A glutamate on a helix of the target, a YCII-related domain-containing protein from Pseudomonadota, lay within reach of several aromatic and positively charged side chains of the starting nanobody.

Target sequence: MPFSAPYVLIASMDVALEHERLFNEIYDEHAAHLASVPGVRKVTRMKGQPFRIRIGGELVPMPEPDPIYTAIYEIDDPKVLESEAWAEACEAGRWASEIRQHTRNRKHHIYKISPSEREFSILHTITY

Starting nanobody: EVQLVESGGGLVQAGGSLRLSCVASGITVETSSLAWYRQPPGNERDWVATIFRRFPTYADSVKGRFTVSRDNAKNTLYLQMNSLEPEDTATYYCWDVIKKIWGQGTLVTVSS

Backbone model:
Amino acid sequence: MPFSAPYVLIASMDVALEHERLFNEIYDEHAAHLASVPGVRKVTRMKGQPFRIRIGGELVPMPEPDPIYTAIYEIDDPKVLESEAWAEACEAGRWASEIRQHTRNRKHHIYKISPSEREFSILHTITY
Amino acid sequence: EVQLVESGGGLVQAGGSLRLSCVASGITVETSSLAWYRQPPGNERDWVATIFRRFPTYADSVKGRFTVSRDNAKNTLYLQMNSLEPEDTATYYCWDVIKKIWGQGTLVTVSS
Repeated sequence: MPFSAPYVLIASMDVALEHERLFNEIYDEHAAHLASVPGVRKVTRMKGQPFRIRIGGELVPMPEPDPIYTAIYEIDDPKVLESEAWAEACEAGRWASEIRQHTRNRKHHIYKISPSEREFSILHTITY
Repeated sequence: EVQLVESGGGLVQAGGSLRLSCVASGITVETSSLAWYRQPPGNERDWVATIFRRFPTYADSVKGRFTVSRDNAKNTLYLQMNSLEPEDTATYYCWDVIKKIWGQGTLVTVSS
């Protein structure tokens, strides 16, 4: 599924194992609050997985990501992250009071999405 | 238990106005994230507007014509629809973004 926004924030973190179930419940709510912020188009949550891949003729095991949980925020502009609405959404609901303290290893990065260019070289087709 | 009850739908001529209501129970409208969706006949539900606290967001197709607001004392979310077009004909639903609860809907028919 292609990104429709010009920027994405990749927000990654870990959670203490004994709080993982609650983390996922509350993060779903947290993500819904953030998705309601003007300038946030979509929030997608994911959990990293280990996998294997063929490289150079060999099947290579690859570890799960570090940190293991990622949320992708499709946003209009990086200034959305500085907005009052964003700040209030970060603190809304149960995130700050019940789960934030159990999270660790935060790595957050923002990316500018290169415009998708489709160059169509129209080879002229003549139907007889 | 969260309940959302829409009302205010009806038949209106193109160019007209209508205000929809969504009365909430089990949540506080003032602090919630709430949205309006609409389902045109034979189509999927389309997002119309969302409000988080004092921060509304609108679909491009309704910007400038529709306004969300609320009455905290009545625990009610409103959708003011102006300059209605036949393409606005749909069943309109209130949606709690956090609890993921739909109302039953209210039908709006815009005649040409």

Nothing here was made or assayed; all structures and binding outcomes were computed. Numbering is sequential along each chain, with no antibody scheme.

That glutamate was Glu88. The binder's CDR2 loop met it and the nearby target residues Glu84, Ala85, Ala89 and Ala92, along with Ser36 and Pro38. CDR3 lay against the target helix bearing Glu29, Ala32 and His33. Each variant was compared with the parent, the best design up to that point.

## Variant 1: Arg54Gly

Binder Arg54, in CDR2, formed salt bridges with target Glu84 and Glu88. With Arg54Gly, the complex was predicted to form far less readily. No reliable binding mode emerged, probably because glycine left this acidic patch short of a positive partner and loosened the loop.

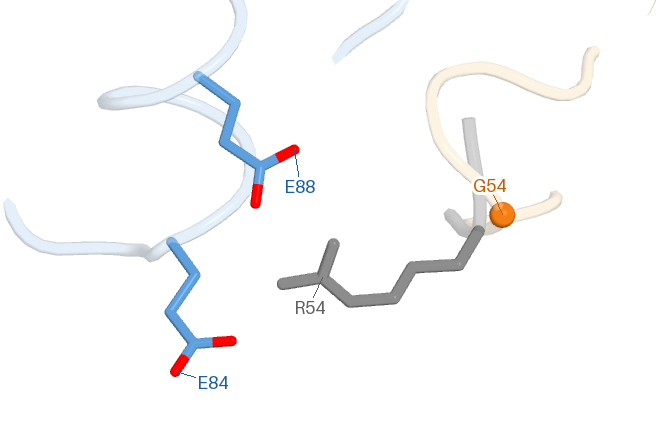
Arg54Gly overlaid on the parent's pose near Glu84 and Glu88, with the old side chain gray, the new residue orange and target residues blue. The close-ups each come from a single predicted structure, whose polar contacts are dashed; a bond that most other predictions lack is treated as absent in the text.

## Variant 2: Phe55Leu + Val97Trp

Binder Phe55 lay against target Pro38, Glu84, Ala85 and Glu88, while Val97 in CDR3 touched Ala32. Against the parent, this variant lost heavily on predicted affinity. It could not be placed with confidence. Losing the flat ring, adding a bulky indole, or both could have been responsible.

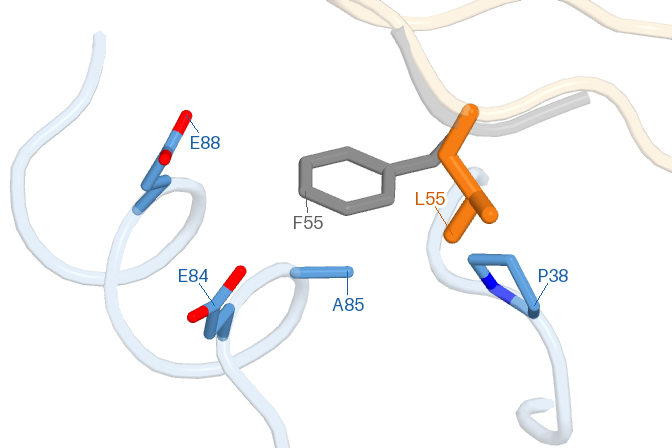
Phe55Leu overlaid on the parent's pose, with target Pro38, Glu84, Ala85 and Glu88.

## Variant 3: Phe55Tyr + Thr57Ser

Near the binder's Phe55 ring, Thr57 only grazed target Ser36, Val37 and Pro38. In the models, the variant outperformed the parent and replaced it. Tyr55 kept the ring's contacts and added a hydrogen bond to target Glu88, while Ser57 settled against Pro38. A hydroxyl suits a carboxylate neighbor, but either swap could have supplied the gain.

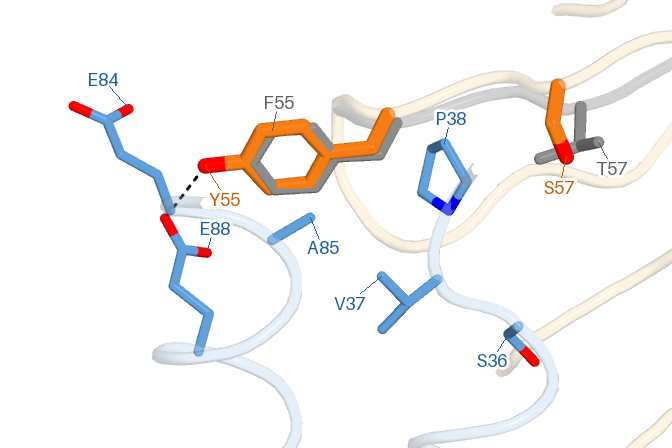
Phe55Tyr + Thr57Ser, with target Ser36, Val37, Pro38, Glu84, Ala85 and Glu88.

## Variant 4: Thr50Ile + Pro56Leu

In CDR2, binder Thr50 rested on target Ser36, and Pro56 brushed Pro38. With these swaps, the complex was expected to form less readily. Ile50 and Leu56 made the same contacts as their predecessors, leaving the loss unexplained.

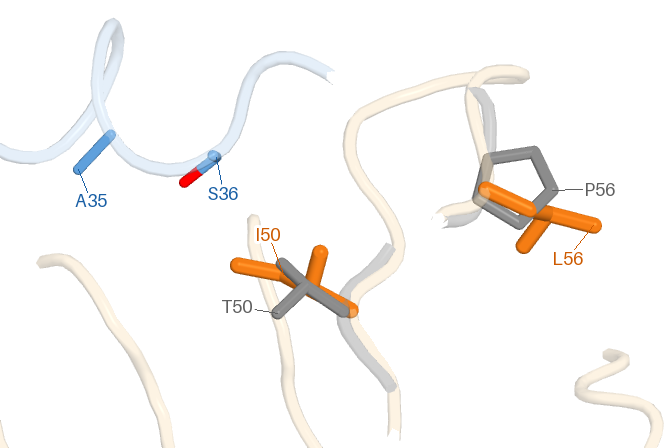
Thr50Ile + Pro56Leu, with target Ala35 and Ser36.

## Variant 5: Arg53Lys

Binder Arg53 lay along target Glu88 and formed a salt bridge with it. The lysine variant roughly tied with the parent on predicted affinity and was not kept. Lys53 preserved both the packing and the bridge, suggesting that either long, positive side chain could serve here.

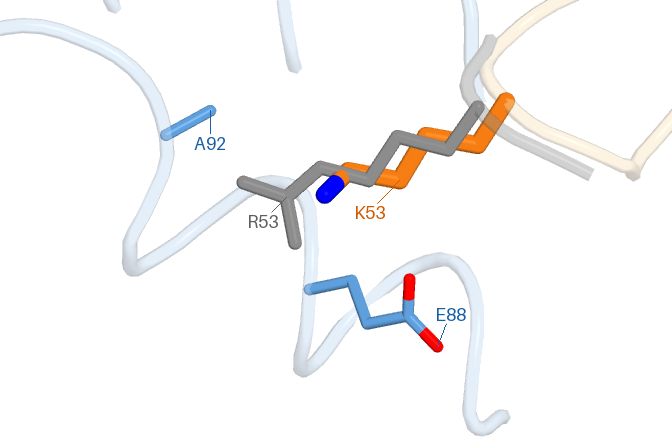
Arg53Lys, with target Glu88 and Ala92.

## Variant 6: Phe52Leu + Arg53Lys

Binder Phe52 covered target Ser36, Glu88 and Ala89, next to the bridge from Arg53 to Glu88. As modelled, the variant badly underperformed the parent. No dependable pose was found. Since Arg53Lys alone had been neutral, Phe52Leu was the likely cause: a branched side chain may cover this helix surface less well than a broad ring.

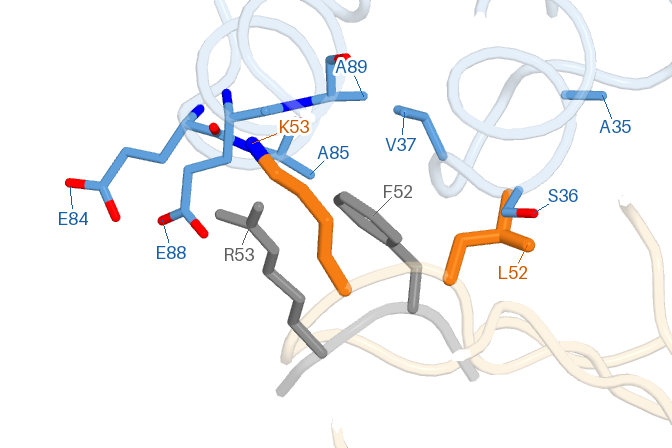
Phe52Leu + Arg53Lys overlaid on the parent's pose, with target residues including Ser36, Glu88 and Ala89.

## Variant 7: Pro56Glu + Val97Tyr

Binder Pro56 had only a glancing contact with target Pro38, and Val97 reached just Ala32. With these swaps, the complex was predicted to form more readily, and the variant became the parent. Glu56 remained peripheral, whereas Tyr97 stretched across target Ala32, Ala35 and Ser36. Small helix residues leave room for a ring to lie flat, which made tyrosine the likelier contributor, though this pair did not isolate it.

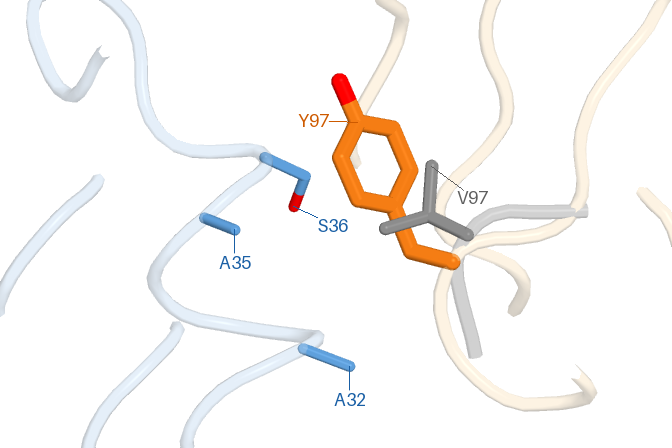
Val97Tyr, with target Ala32, Ala35 and Ser36.

## Variant 8: Ile98Val

Binder Ile98, in CDR3, sat against target Glu29, Ala32 and His33. The valine variant won on predicted affinity and was carried forward. Val98 touched the same residues, and binder Ser33, in CDR1, gained a hydrogen bond to target His33. Trimming one carbon may have let the binder sit closer to the helix.

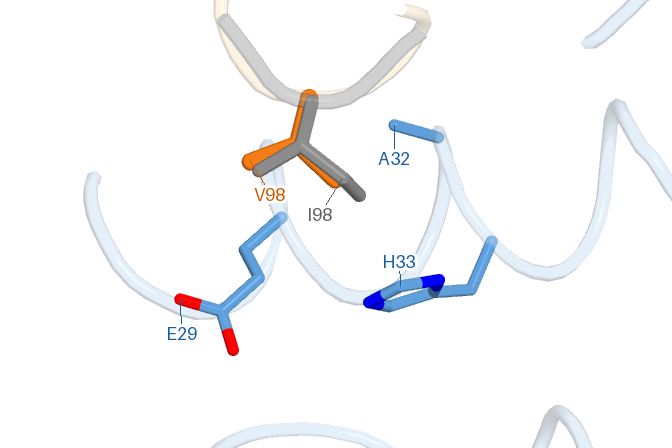
Ile98Val, with target Glu29, Ala32 and His33.

## Variant 9: Tyr97Phe + Val98Leu

Binder Tyr97 spanned target Ala32, Ala35 and Ser36, while Val98 met Glu29, Ala32 and His33. The variant's computed binding fell far below the parent's. Phe97 lost Ala32, and Leu98 lost Glu29. Binder Ser33 also gave up its bond to target His33, and binder Phe52 came off Glu88. The altered CDR3 seemed to disturb the wider fit, though neither swap could be singled out.

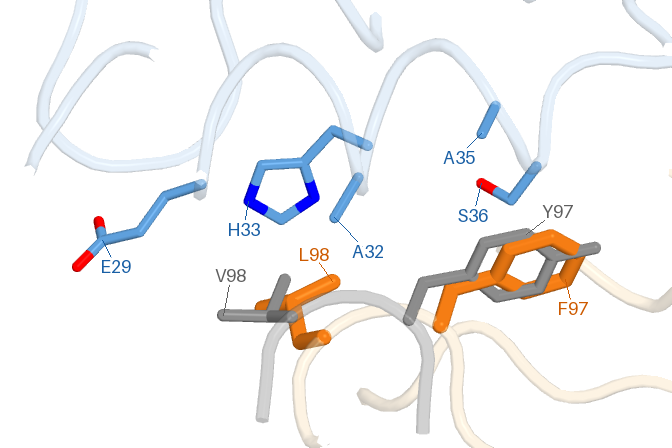
Tyr97Phe + Val98Leu, with target Glu29, Ala32, His33, Ala35 and Ser36.

## Variant 10: Tyr97Val

This swap restored the starting residue where binder Tyr97 covered target Ala32, Ala35 and Ser36. The complex was expected to form much less readily. Val97 reached only Ala32, and the bond from binder Ser33 to target His33 disappeared. This isolated the value of tyrosine in the parent, where its reach probably helped hold the binder against the helix.

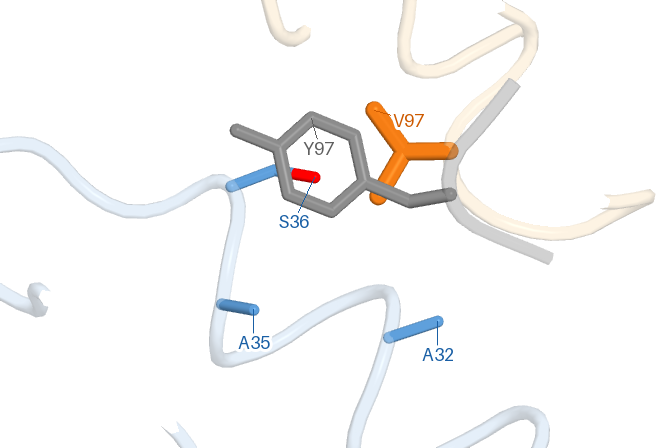
Tyr97Val, with target Ala32, Ala35 and Ser36.

## Variant 11: Ser57Trp + Val98His

Binder Ser57 nestled against target Pro38, and Val98 against Glu29, Ala32 and His33. The variant lost to the parent by a wide margin in predicted affinity. Its placement on the target was uncertain. Both swaps put rings where small side chains had fitted, so crowding at either position was plausible.

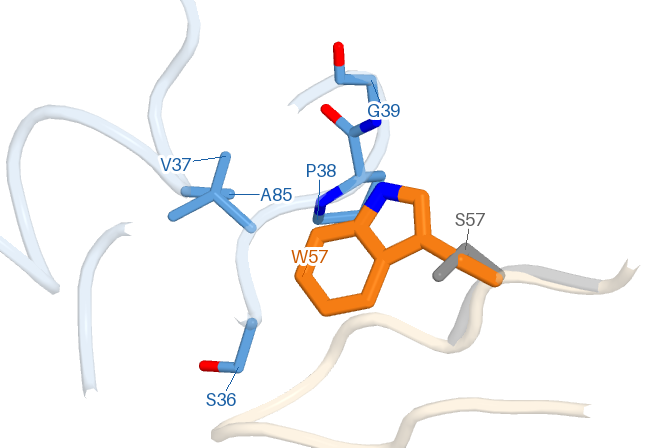
Ser57Trp overlaid on the parent's pose, with target Ser36, Val37, Pro38, Gly39 and Ala85.

## Variant 12: Tyr55Phe + Tyr97Val

Binder Tyr55 lay among target Pro38, Glu84, Ala85 and Glu88, hydrogen bonding to the last, and Tyr97 covered Ala32, Ala35 and Ser36. In the models, this double reversion underperformed the parent. Phe55 kept the packing without the bond, Val97 reached only Ala32, and binder Ser33 lost its bond to target His33. The drop was milder than with Tyr97Val alone, which the contacts did not explain, so the worth of the Tyr55 hydroxyl remained unsettled.

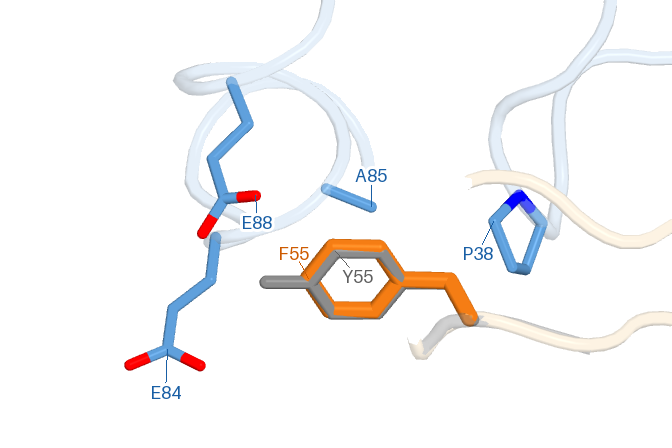
Tyr55Phe, with target Pro38, Glu84, Ala85 and Glu88.

## Variant 13: Tyr55Gly

The binder's Tyr55 ring linked target Pro38 with Glu84, Ala85 and Glu88. With glycine there, the complex was predicted to form far less readily. No convincing pose remained. Removing the side chain presumably emptied the space between the target's loop and helix and made CDR2 more flexible.

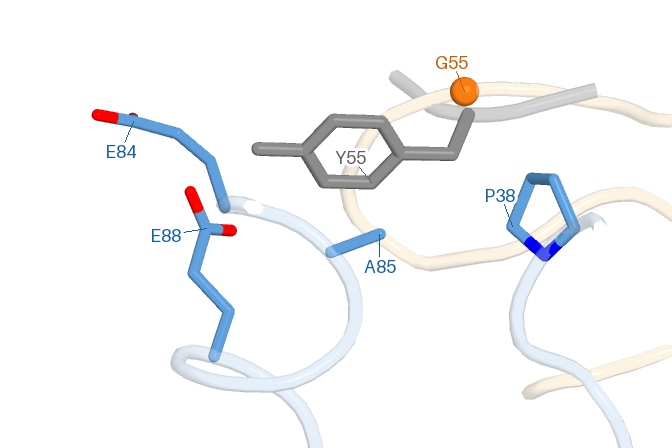
Tyr55Gly overlaid on the parent's pose, with target Pro38, Glu84, Ala85 and Glu88.

## Variant 14: Arg54Lys + Tyr97Thr

Binder Arg54 bridged target Glu84 and Glu88, and Tyr97 lay over Ala32, Ala35 and Ser36. The variant lost heavily on computed affinity. Lys54 paired only with Glu84, and Thr97 touched only Ala32. Binder Ser33 lost its bond to target His33, and binder Phe52 its contact with Glu88. Arginine's broad charged tip may span neighboring carboxylates better than lysine's, but shrinking residue 97 could have explained the loss by itself.

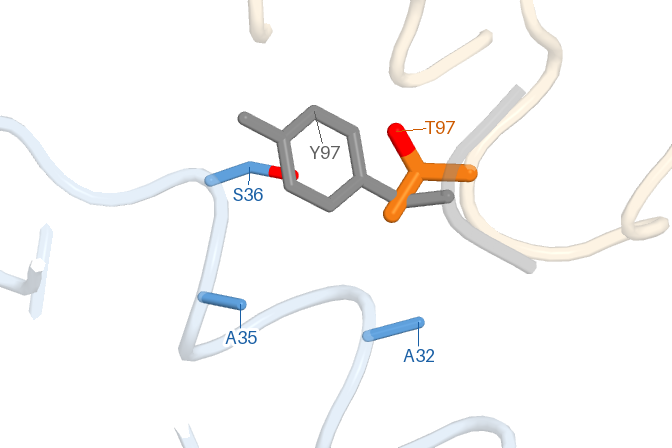
Tyr97Thr, with target Ala32, Ala35 and Ser36.

## Variant 15: Ser33Asp + Val98Ile

Binder Ser33 hydrogen bonded to target His33 and Ser36, while Val98 touched Glu29, Ala32 and His33. The variant was predicted to perform far worse than the parent. It yielded no trustworthy pose. Isoleucine had been compatible with a defined pose earlier, so suspicion fell mainly on aspartate, whose charge may have been costly to bury against an already acidic site.

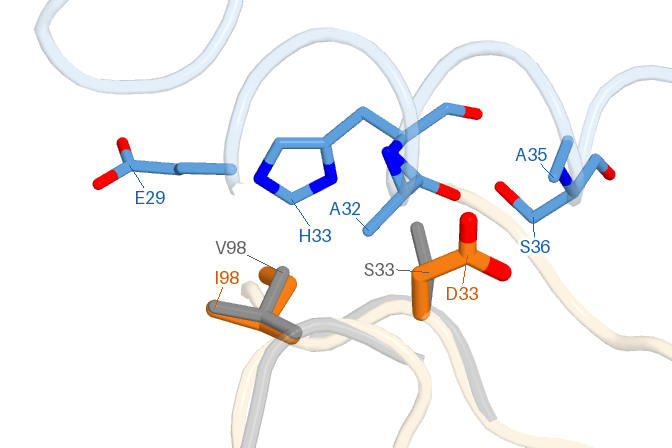
Ser33Asp + Val98Ile overlaid on the parent's pose, with target Glu29, Ala32, His33, Ala35 and Ser36.

## Variant 16: Tyr55Ser

Binder Tyr55 offered a ring to target Pro38, Glu84, Ala85 and Glu88, and a hydroxyl to Glu88. With serine, the complex was expected to form much less readily. The binder shifted: Ser55 merely skimmed target Ala32 and His33, binder Phe52 moved onto that histidine, and Arg54 lost its bridge to target Glu84. A hydroxyl without the ring apparently could not hold CDR2 in place.

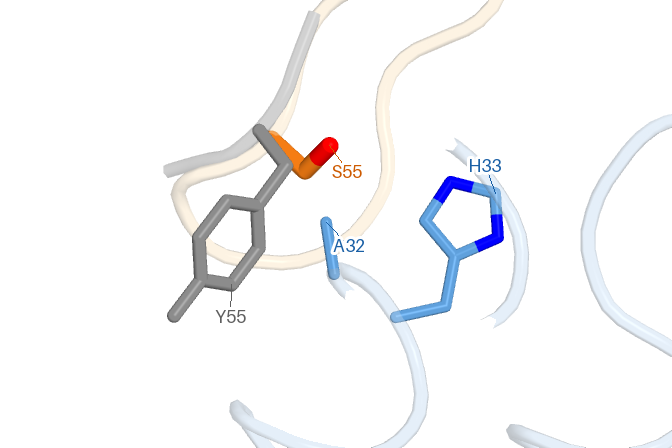
Tyr55Ser with the parent overlaid on the variant's pose, beside target Ala32 and His33.

## Variant 17: Thr50Ala

Binder Thr50 leaned on target Ser36. The alanine variant came out about even on predicted affinity, and the parent was retained. Ala50 scarcely reached Ser36, suggesting that this contact contributed little.

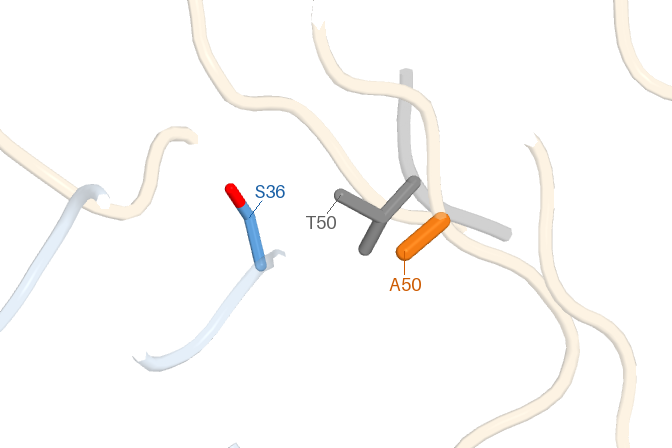
Thr50Ala, with target Ser36.

## Variant 18: Phe52Gly + Arg53Met

Binder Phe52 lay across target Glu88, Ala89 and Ala92, and Arg53 both touched Glu88 and paired with its charge. As modelled, the variant fell well short of the parent. It had no well-defined binding mode. Ring and charge were removed together, and either loss might have undone the hold on this helix.

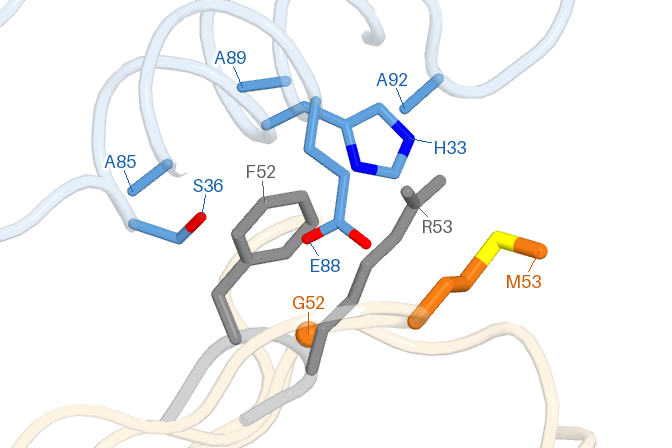
Phe52Gly + Arg53Met overlaid on the parent's pose, with target residues including Glu88, Ala89 and Ala92.

## Variant 19: Ser57Arg + Tyr97Leu

Binder Ser57 touched target Pro38, and Tyr97 covered Ala32, Ala35 and Ser36. With these swaps, the complex was predicted to form far less readily. Arg57 kept Pro38 and added hydrogen bonds to the target backbone at Ala35 and Val40, while Leu97 retained only Ser36. The new bonds may have failed to offset the lost ring, or arginine may have carried a cost of its own.

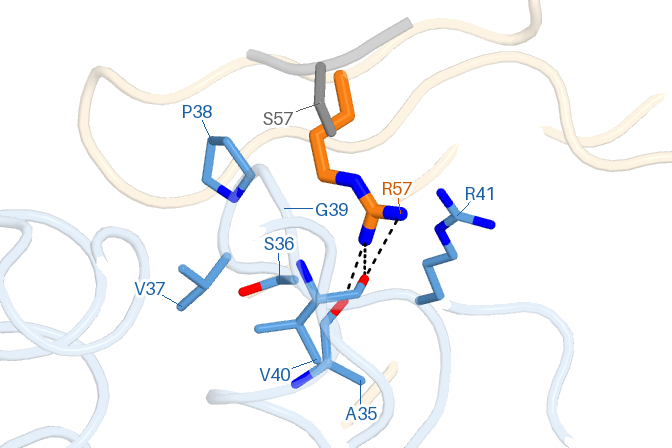
Ser57Arg, with target residues including Ala35, Pro38 and Val40.

## What the target wants

The best design was variant 8, which carried Phe55Tyr + Pro56Glu + Thr57Ser + Val97Tyr + Ile98Val. Its interface was modelled with confidence, and its predicted binding was far better than that of the starting nanobody.

Final nanobody: EVQLVESGGGLVQAGGSLRLSCVASGITVETSSLAWYRQPPGNERDWVATIFRRYESYADSVKGRFTVSRDNAKNTLYLQMNSLEPEDTATYYCWDYVKKIWGQGTLVTVSS

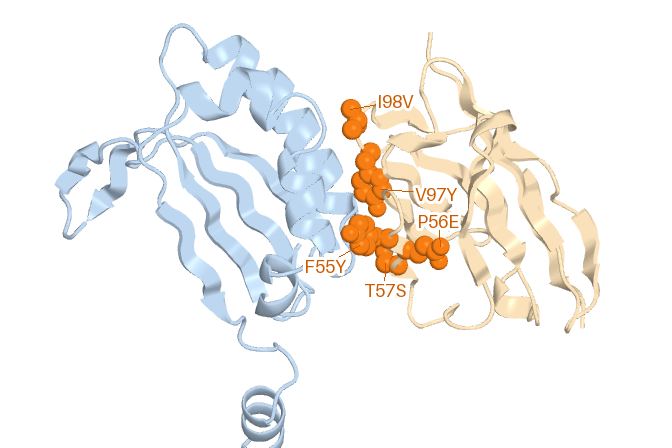
The whole final complex, with the target pale blue, the binder pale orange and side chains that differ from the start as orange spheres.

Around target Glu84 and Glu88, the predictions favored positive charge flanked by aromatic rings. Arg54 paired with both glutamates, and binder position 53 accepted arginine or lysine. Phe52 covered target Glu88, Ala89 and Ala92. Position 55 called for a ring between target Pro38 and the acidic helix; tyrosine added a hydrogen bond, though its advantage over phenylalanine was never isolated.

On the other target helix, the predictions favored binder Tyr97 across Ala32, Ala35 and Ser36, a compact Val98 beside Glu29 and His33, and a small, neutral Ser33 bonding to target His33 and Ser36. Binder position 50 tolerated alanine, and position 56 stayed at the margin.

The models argued most clearly against glycine at binder position 54, glycine or serine at 55, leucine at 52 and valine at 97. Other replacements for Tyr97, bulky residues at 57, leucine or histidine at 98 and aspartate at 33 also looked unfavorable, but each was seen only alongside another swap.